Interviewer: The target is the flagellar protein FlgN from Campylobacterales: MLHHYLQSAINDLRSLLAITRQDIEDIKEAKHQIIFSRTKTKDDLIASFENKKSLIDHEILKLTKERPETSLGDLLDQEATVLLGELRESLEDLKEENRRYARMVLAVSEFYNSLLERLLPPQTQDYSGKKHAPSSFLTLEA

The starting minibinder is: MKKGDFKKKFKKKFKKLVKKGGHPEDFLIFFLYFNRRNDKRVLAYLKSFDTSGVFDEWLRKKK

The predicted pose of the binder on its target:
């Protein structure tokens, strides 16, 4: 029922948050392979959360259709209201951590680019500014 | 564009990195794009709840 779906969705988000926090620590240590090994787990948790969100949306829609003149706040009991607040808080926490992670990845990337420019002869430094697809990943995304 | 094709391209890149090993640059690019996708999803989830009025109703009951 709705309470179960809400708690299960919160658990998925908290697991994602914990993994993202670990990835931030591992990026500082250049543990790229370990971070990479967690990608499938994160993707599975996102899919799990999306399934629960779909079930939550369906349950809420059913409640509003059964009593169309009643506000959603009056349709929900106290436990569901608390869990919705926790769900939003977990999403906000995950948003903050995803952005912290992005800043860390960018900072590390800038460091590697700076080192590469200092180690390469001037004739080959065009790789940073005019390079072809430097890896297959950018080509696949384009 | 093609929702299933993006997931397949992601898996193909993943397998390539596992088999060949990657340069740090390749891993960092992969991490950034993977994280951007996740961030956009989280923002969409927050908007979905705000548009439905669920969080606004929660705030009213809290007081």
């Amino acid at each position: 029922m709705l309470h179960h779906y809400l708690q299960s969705a919160i658990n998925d988000l908290r697991s994602l948050l914990a993994i993202t926090r670990q990835d931030i620590e591992d990026i500082k240590e250049a543990k790229h392979q370990i971070i990479f090994s967690r990608t499938k787990t994160k993707d599975d948790l996102i899919a799990s959360f999306e399934n629960k969100k779909s079930l939550i949306d369906h349950e809420i829609l059913k409640l509003t259709k059964e009593r169309p003149e009643t506000s959603l706040g009056d349709l929900l009991d106290q436990e569901a209201t608390v869990l919705l607040g926790e769900l939003r808080e977990s999403l906000e926490d995950l948003k903050e951590e995803n952005r912290r992670y992005a800043r860390m990845v960018l900072a590390v990337s800038e460091f590697y680019n700076s080192l590469l420019e200092r180690l390469l002869p001037p004739q080959t430094q065009d790789y940073s500014g005019k390079k072809h697809a430097p890896s297959s990943f950018l080509t696949l995304e384009a | 564009m093609k929702k299933g094709d993006f997931k397949k391209k992601f898996k193909k890149k993943f397998k390539k990195l596992v088999k060949k090993g990657g340069h740090p640059e390749d891993f960092l690019i992969f991490f950034l794009y993977f994280n951007r996708r996740n961030d956009k999803r989280v923002l969409a989830y927050l908007k979905s709840f705000d548009t439905s009025g669920v969080f606004d109703e929660w705030l009213r009951k809290k007081k």

Designer: Every structure and outcome here is a prediction, and none is a measurement.

Interviewer: What does P24E+L28K+R41K do to the starting binder?

Designer: It is predicted to diminish binding sharply. Binder P24 and L28 originally share target Y112, and L28 also lies against V105, V108 and S109. The variant cannot be placed reliably. Charges probably suit this largely nonpolar patch poorly, though R41K also alters a salt-bridge partner of target E50.

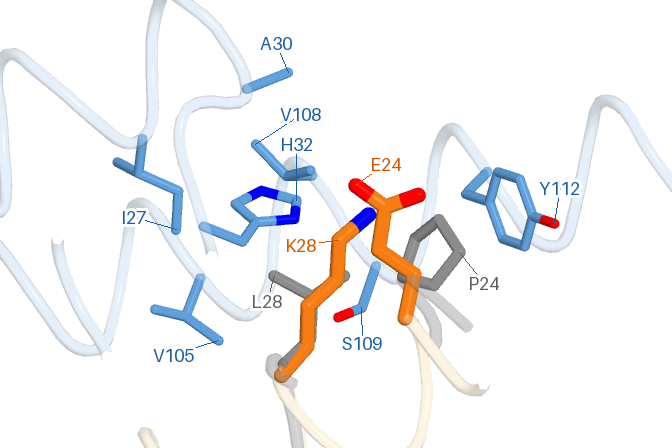
Binder L28K and P24E near target H32, V105 and Y112, with old side chains gray, new ones orange and target residues blue. Dashes in these pictures mark polar contacts in a single prediction; the description keeps to bonds found in a majority of the models.

Interviewer: How about F27Q+L46H+F49W?

Designer: The modelled interface deteriorates. The new side chains hydrogen-bond to target H32, E92 and D57, respectively, but the binder shifts, and its L17 and V18 leave target F36. The added polar bonds may not repay the lost hydrophobic packing.

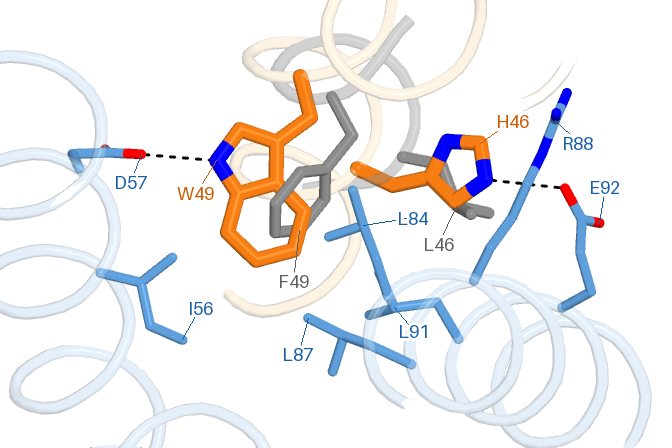
Binder F49W and L46H near target D57, L91 and E92.

Interviewer: And F10Y+Y33F+F55I?

Designer: Predicted binding diminishes greatly, with no dependable arrangement of the complex. Of these binder residues, only F55 has steady contacts beforehand, with target L84 and R88. Losing its ring could matter, but this step doesn't isolate it.

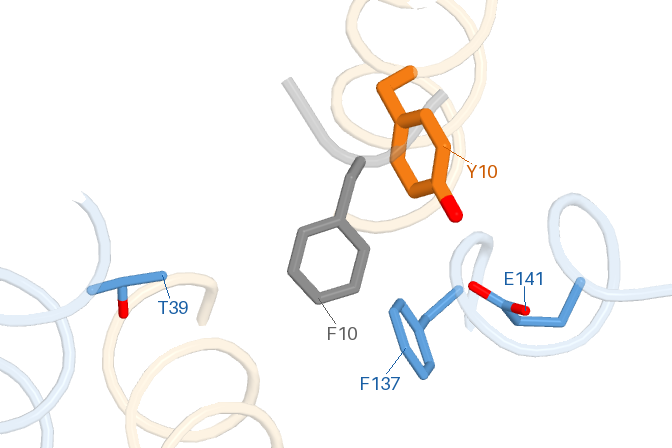
Binder F10Y, overlaid on the earlier pose, near target T39, F137 and E141.

Interviewer: What comes of K19A+S48Y?

Designer: The modelled interface deteriorates badly, leaving the binder's position uncertain. Binder K19 has no lasting contact, while the small S48 hydrogen-bonds to target K53. Tyrosine holds its hydroxyl much farther out and may not preserve that bond.

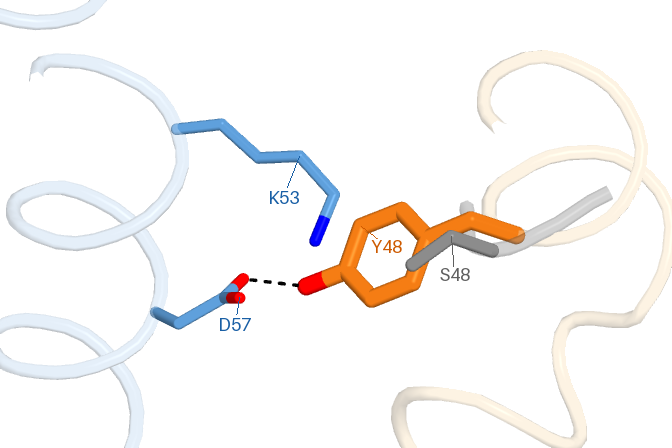
Binder S48Y beside target K53 and D57.

Interviewer: What about L59F alone?

Designer: In the starting design, it is predicted to diminish binding severely. Binder L59 sits in a loop without steady target contact, and the variant has no trustworthy placement, so the contacts offer no explanation.

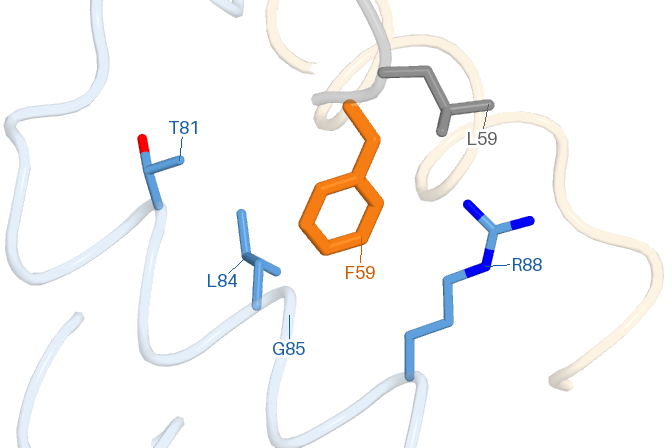
Binder L59F near target T81, L84 and R88.

Interviewer: And K19A by itself?

Designer: The modelled interface deteriorates. Neither side chain holds the target at this first-helix position, yet binder L17 and V18 lose target F36, while binder F6, K7 and K9 find new partners. Why the contacts rearrange is unclear.

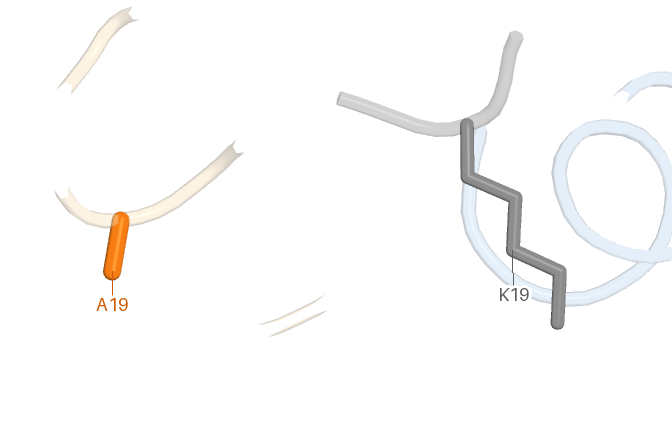
Binder K19A, with the old binder overlaid on the new pose and no target residue close enough to draw.

Interviewer: Where does N38L+V54Q+F55Y lead?

Designer: It is predicted to boost binding, so this variant becomes the incumbent, the design that subsequent steps build on. Binder L38 keeps target I46 and adds N98, while binder Q54 retains target L72. As the pose shifts, binder position 55 trades target L84 and R88 for I60, L72 and a hydrogen bond to D57. Leucine plausibly suits the hydrophobic I46, and tyrosine supplies a donor that phenylalanine lacks, but the credit belongs to the set.

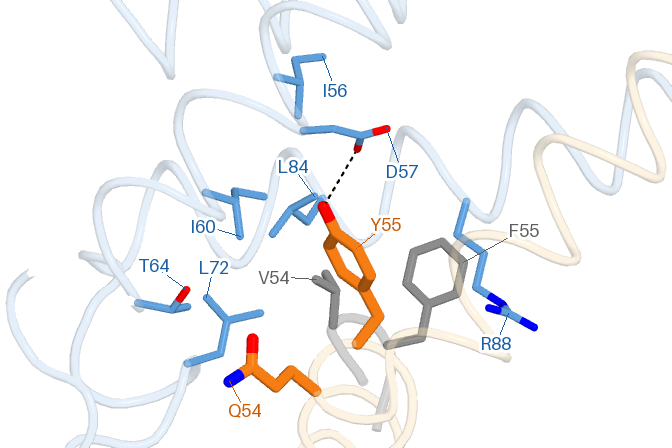
Binder F55Y and V54Q near target D57, I60 and L72.

Interviewer: What does K3I+K62Q do to that incumbent?

Designer: Predicted binding is essentially unchanged. Both are binder loop positions: K3 has no steady partner, and K62 only grazes target T81. Neither replacement engages the target, and binder Y55 loses its bond to target D57. The pair is not kept.

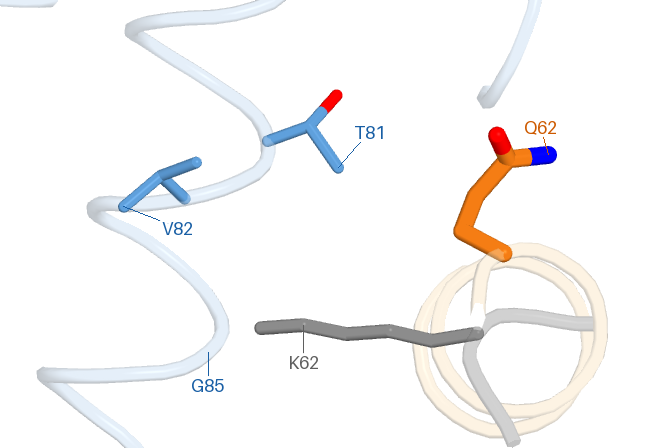
Binder K62Q near target T81, V82 and G85.

Interviewer: How does L28T+W58E fare?

Designer: The modelled interface holds about level, and the incumbent stays. Binder T28 only brushes the target around V105 and S109, and E58 gives up tryptophan's packing against target T81 and L84. New contacts from binder F14 and L17 to target T39 and F36 may compensate.

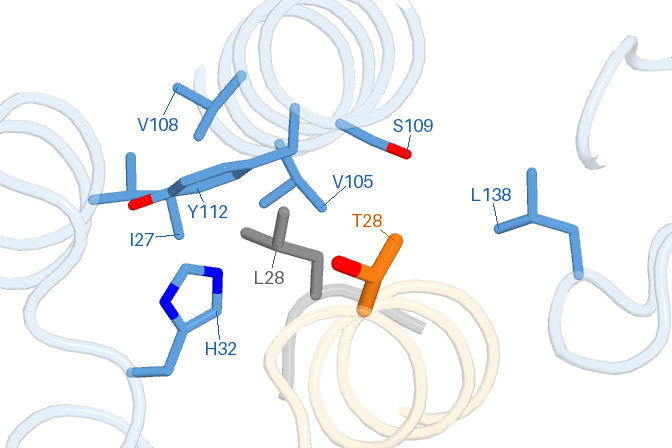
Binder L28T near target H32, V105 and S109.

Interviewer: And K13A+L28K+L43N?

Designer: The modelled interface deteriorates sharply. Binder K28 meets target L106 and S109, abandoning V105, V108 and Y112. Binder N43 bonds to target K95 and A13 makes faint contacts, but binder F27 loses target F36, and Y55 loses target D57 and I60. Both steps containing L28K fare badly, which suggests, without isolating it, that lysine is unwelcome there.

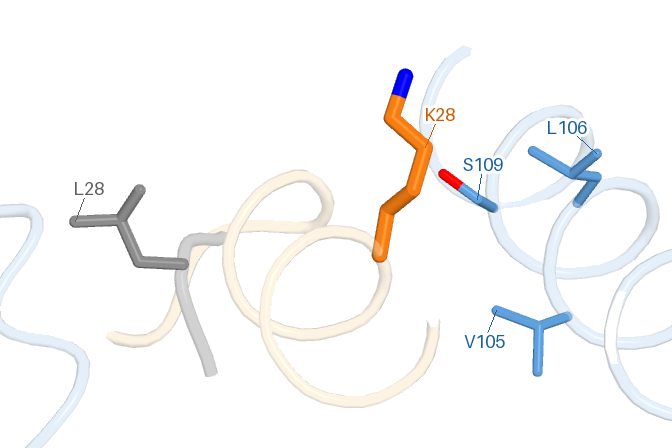
Binder L28K near target V105, L106 and S109, with the old binder overlaid on the new pose.

Interviewer: What happens with F31I?

Designer: This replacement is predicted to diminish binding. From the binder's second helix, F31 spans target I27, H32, I35, F36 and V105, whereas isoleucine reaches only Y101 and V105. Being hydrophobic seems insufficient here; the ring's reach probably lets it join two target helices.

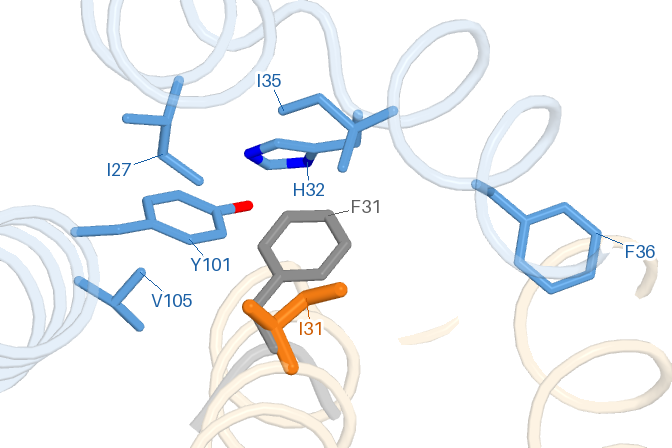
Binder F31I among target I27, I35, F36, Y101 and V105.

Interviewer: What does L59F do on the present incumbent?

Designer: The modelled interface improves, and F59 is carried forward. Where leucine only skims target R88, phenylalanine rests against L84 and R88. Binder L17 also regains target F36. The same replacement is strongly unfavorable in the starting design, where binder F55 occupies that surface. Its move away as Y55 may make room for the new ring.

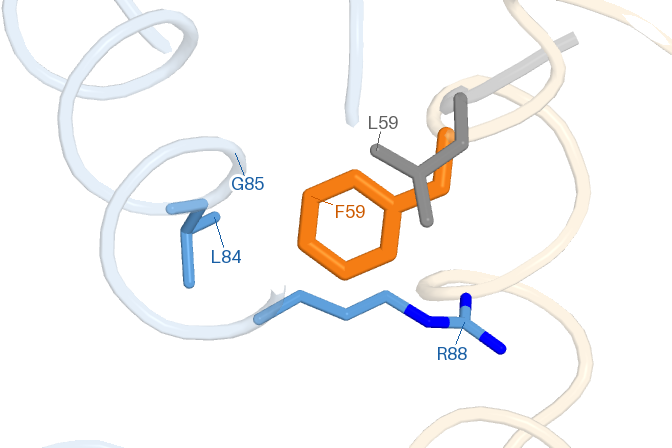
Binder L59F beside target L84, G85 and R88.

Interviewer: How about Y45N+S48W+W58K?

Designer: Together they are predicted to diminish binding. Binder N45 hydrogen-bonds to target E50 and K53, and W48 swaps serine's bond to K53 for packing. Binder K58 loses tryptophan's hold on target L72, G73, T81 and L84, while binder F14, L17 and V18 all leave target F36. Lost nonpolar contact may again outweigh new hydrogen bonds.

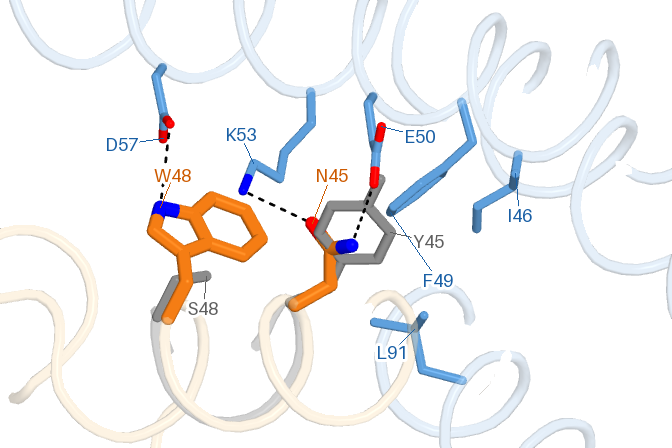
Binder Y45N and S48W near target E50, K53 and D57.

Interviewer: And K12L+P24W+L38E?

Designer: The modelled interface deteriorates severely, and no credible pose emerges. In the incumbent, binder K12 has no steady partner, P24 fits against target H32 and Y112, and L38 against target I46 and N98. Bulk at 24 or charge at 38 could each be responsible.

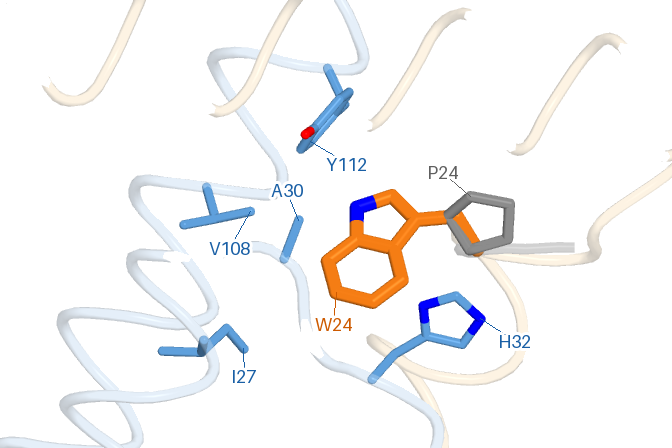
Binder P24W near target I27, H32 and Y112.

Interviewer: What does L38K do alone?

Designer: It is predicted to diminish binding greatly, with no reliable placement of the binder. This isolates binder position 38. The space by target I46 and N98 accommodates neutral asparagine or leucine, while variants with either charge fare badly, perhaps because partly burying a charge is costly.

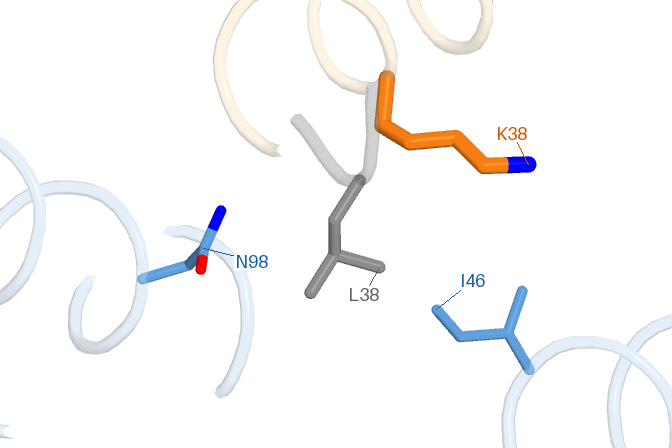
Binder L38K, overlaid on the earlier pose, beside target I46 and N98.

Interviewer: What about E25Q?

Designer: Predicted binding stays much the same. Binder E25 has no steady contact, and glutamine only just reaches target Y112, so this charge seems to matter little. The incumbent keeps E25.

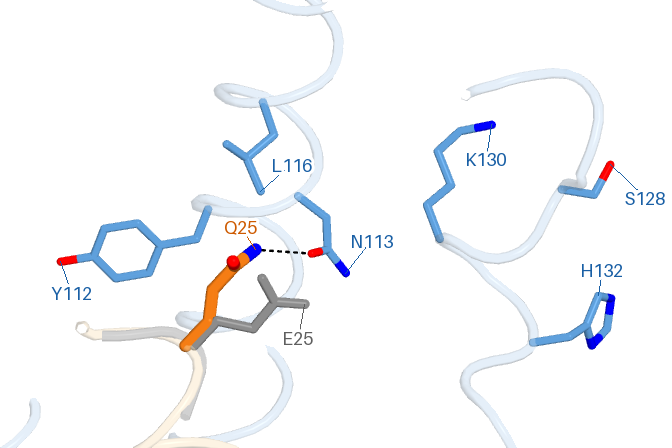
Binder E25Q near target Y112, N113 and L116.

Interviewer: How does F31Y+R41E+L46A turn out?

Designer: The modelled interface deteriorates drastically, and the pose becomes uncertain. The old contacts suggest possible causes. Binder Y31 brings a hydroxyl into a mostly nonpolar site, E41 turns a salt-bridge partner of target E50 into a like charge, and A46 shortens a side chain lying against target L91, E92 and K95. Their effects cannot be separated.

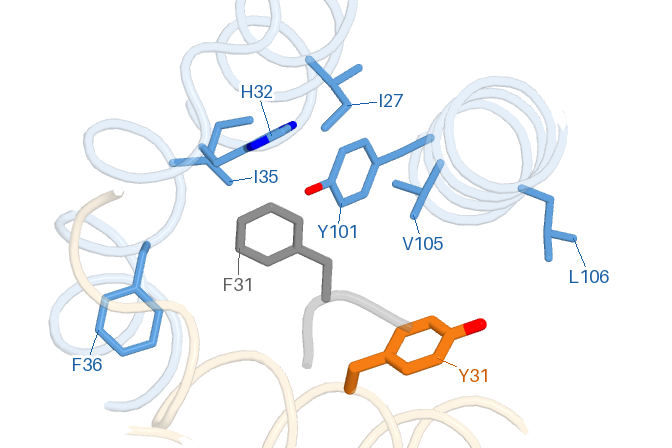
Binder F31Y, overlaid on the earlier pose, among target I27, I35, F36 and V105.

Interviewer: And R36Q+W58L?

Designer: There is no appreciable change in predicted binding, and neither is kept. Binder position 36 lacks steady contact either way. Binder L58 holds target T81 and L84 but releases L72 and G73, while binder Y55 picks up that L72 and loses its bond to target D57. A smaller hydrophobic residue seems tolerable at 58.

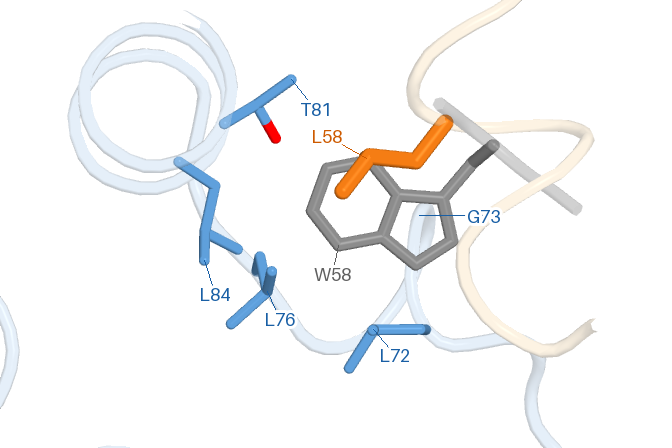
Binder W58L near target L72, G73, T81 and L84.

Interviewer: What follows from Y45W+W58F?

Designer: The pair is predicted to boost binding and joins the incumbent. Binder W45 keeps target F49, E50 and L91, adding I46 and a hydrogen bond to E50. Binder F58 retains all of tryptophan's partners, although L28 loses target Y112. The broad indole at 45, with its NH donor, is a plausible cause, but neither replacement appears alone.

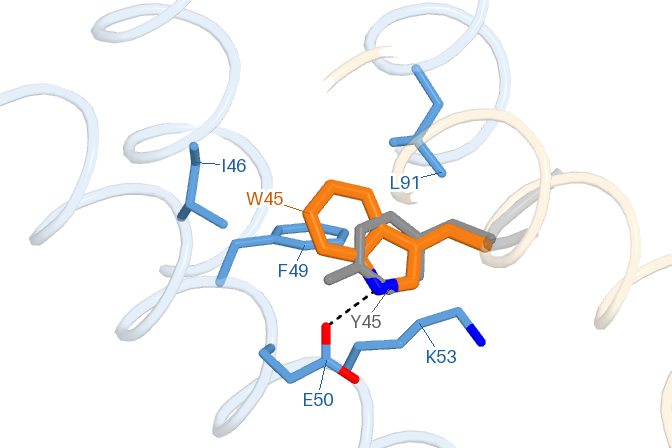
Binder Y45W among target I46, F49, E50 and L91.

Interviewer: Which design comes out best overall?

Designer: The one carrying N38L+Y45W+V54Q+F55Y+W58F+L59F, whose interface is modelled with confidence and improves greatly on the start: MKKGDFKKKFKKKFKKLVKKGGHPEDFLIFFLYFNRRLDKRVLAWLKSFDTSGQYDEFFRKKK

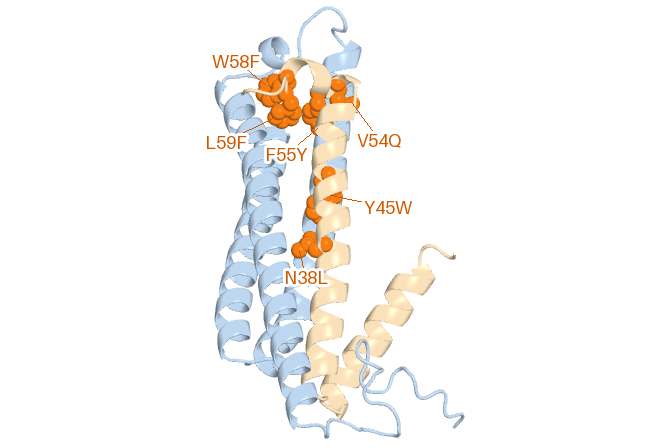
The whole final complex, with the target pale blue, the binder pale orange and side chains that differ from the start as orange spheres.

Interviewer: So what does this target want from a binder?

Designer: The predictions favor a long hydrophobic face on the binder's second helix. At one end, binder F27, F30 and F31 gather around target F36, backed by binder F14, L17 and V18, and phenylalanine is preferred to isoleucine at 31. Farther along, they favor an uncharged residue such as leucine at 38 beside target I46, and nonpolar V42, L46 and F49 with a large aromatic at 45 around target L91.

Polar partners flank that face: binder R37, D39, S48 and D50 pair with target D43, R99, K53 and R88, respectively. Toward the binder's C terminus, the favored design has tyrosine at 55, reaching target D57 and I60, and phenylalanines at 58 and 59 against target L84. Position 58 appears fairly tolerant, whereas F59 helps only with N38L+V54Q+F55Y in place.

The predictions argue against lysine at binder 38 and, less certainly, against glutamate there, lysine at 28, bulk or charge at 24, and large rings at 48. They also disfavor combinations that gain hydrogen bonds while pulling the binder's first helix off target F36.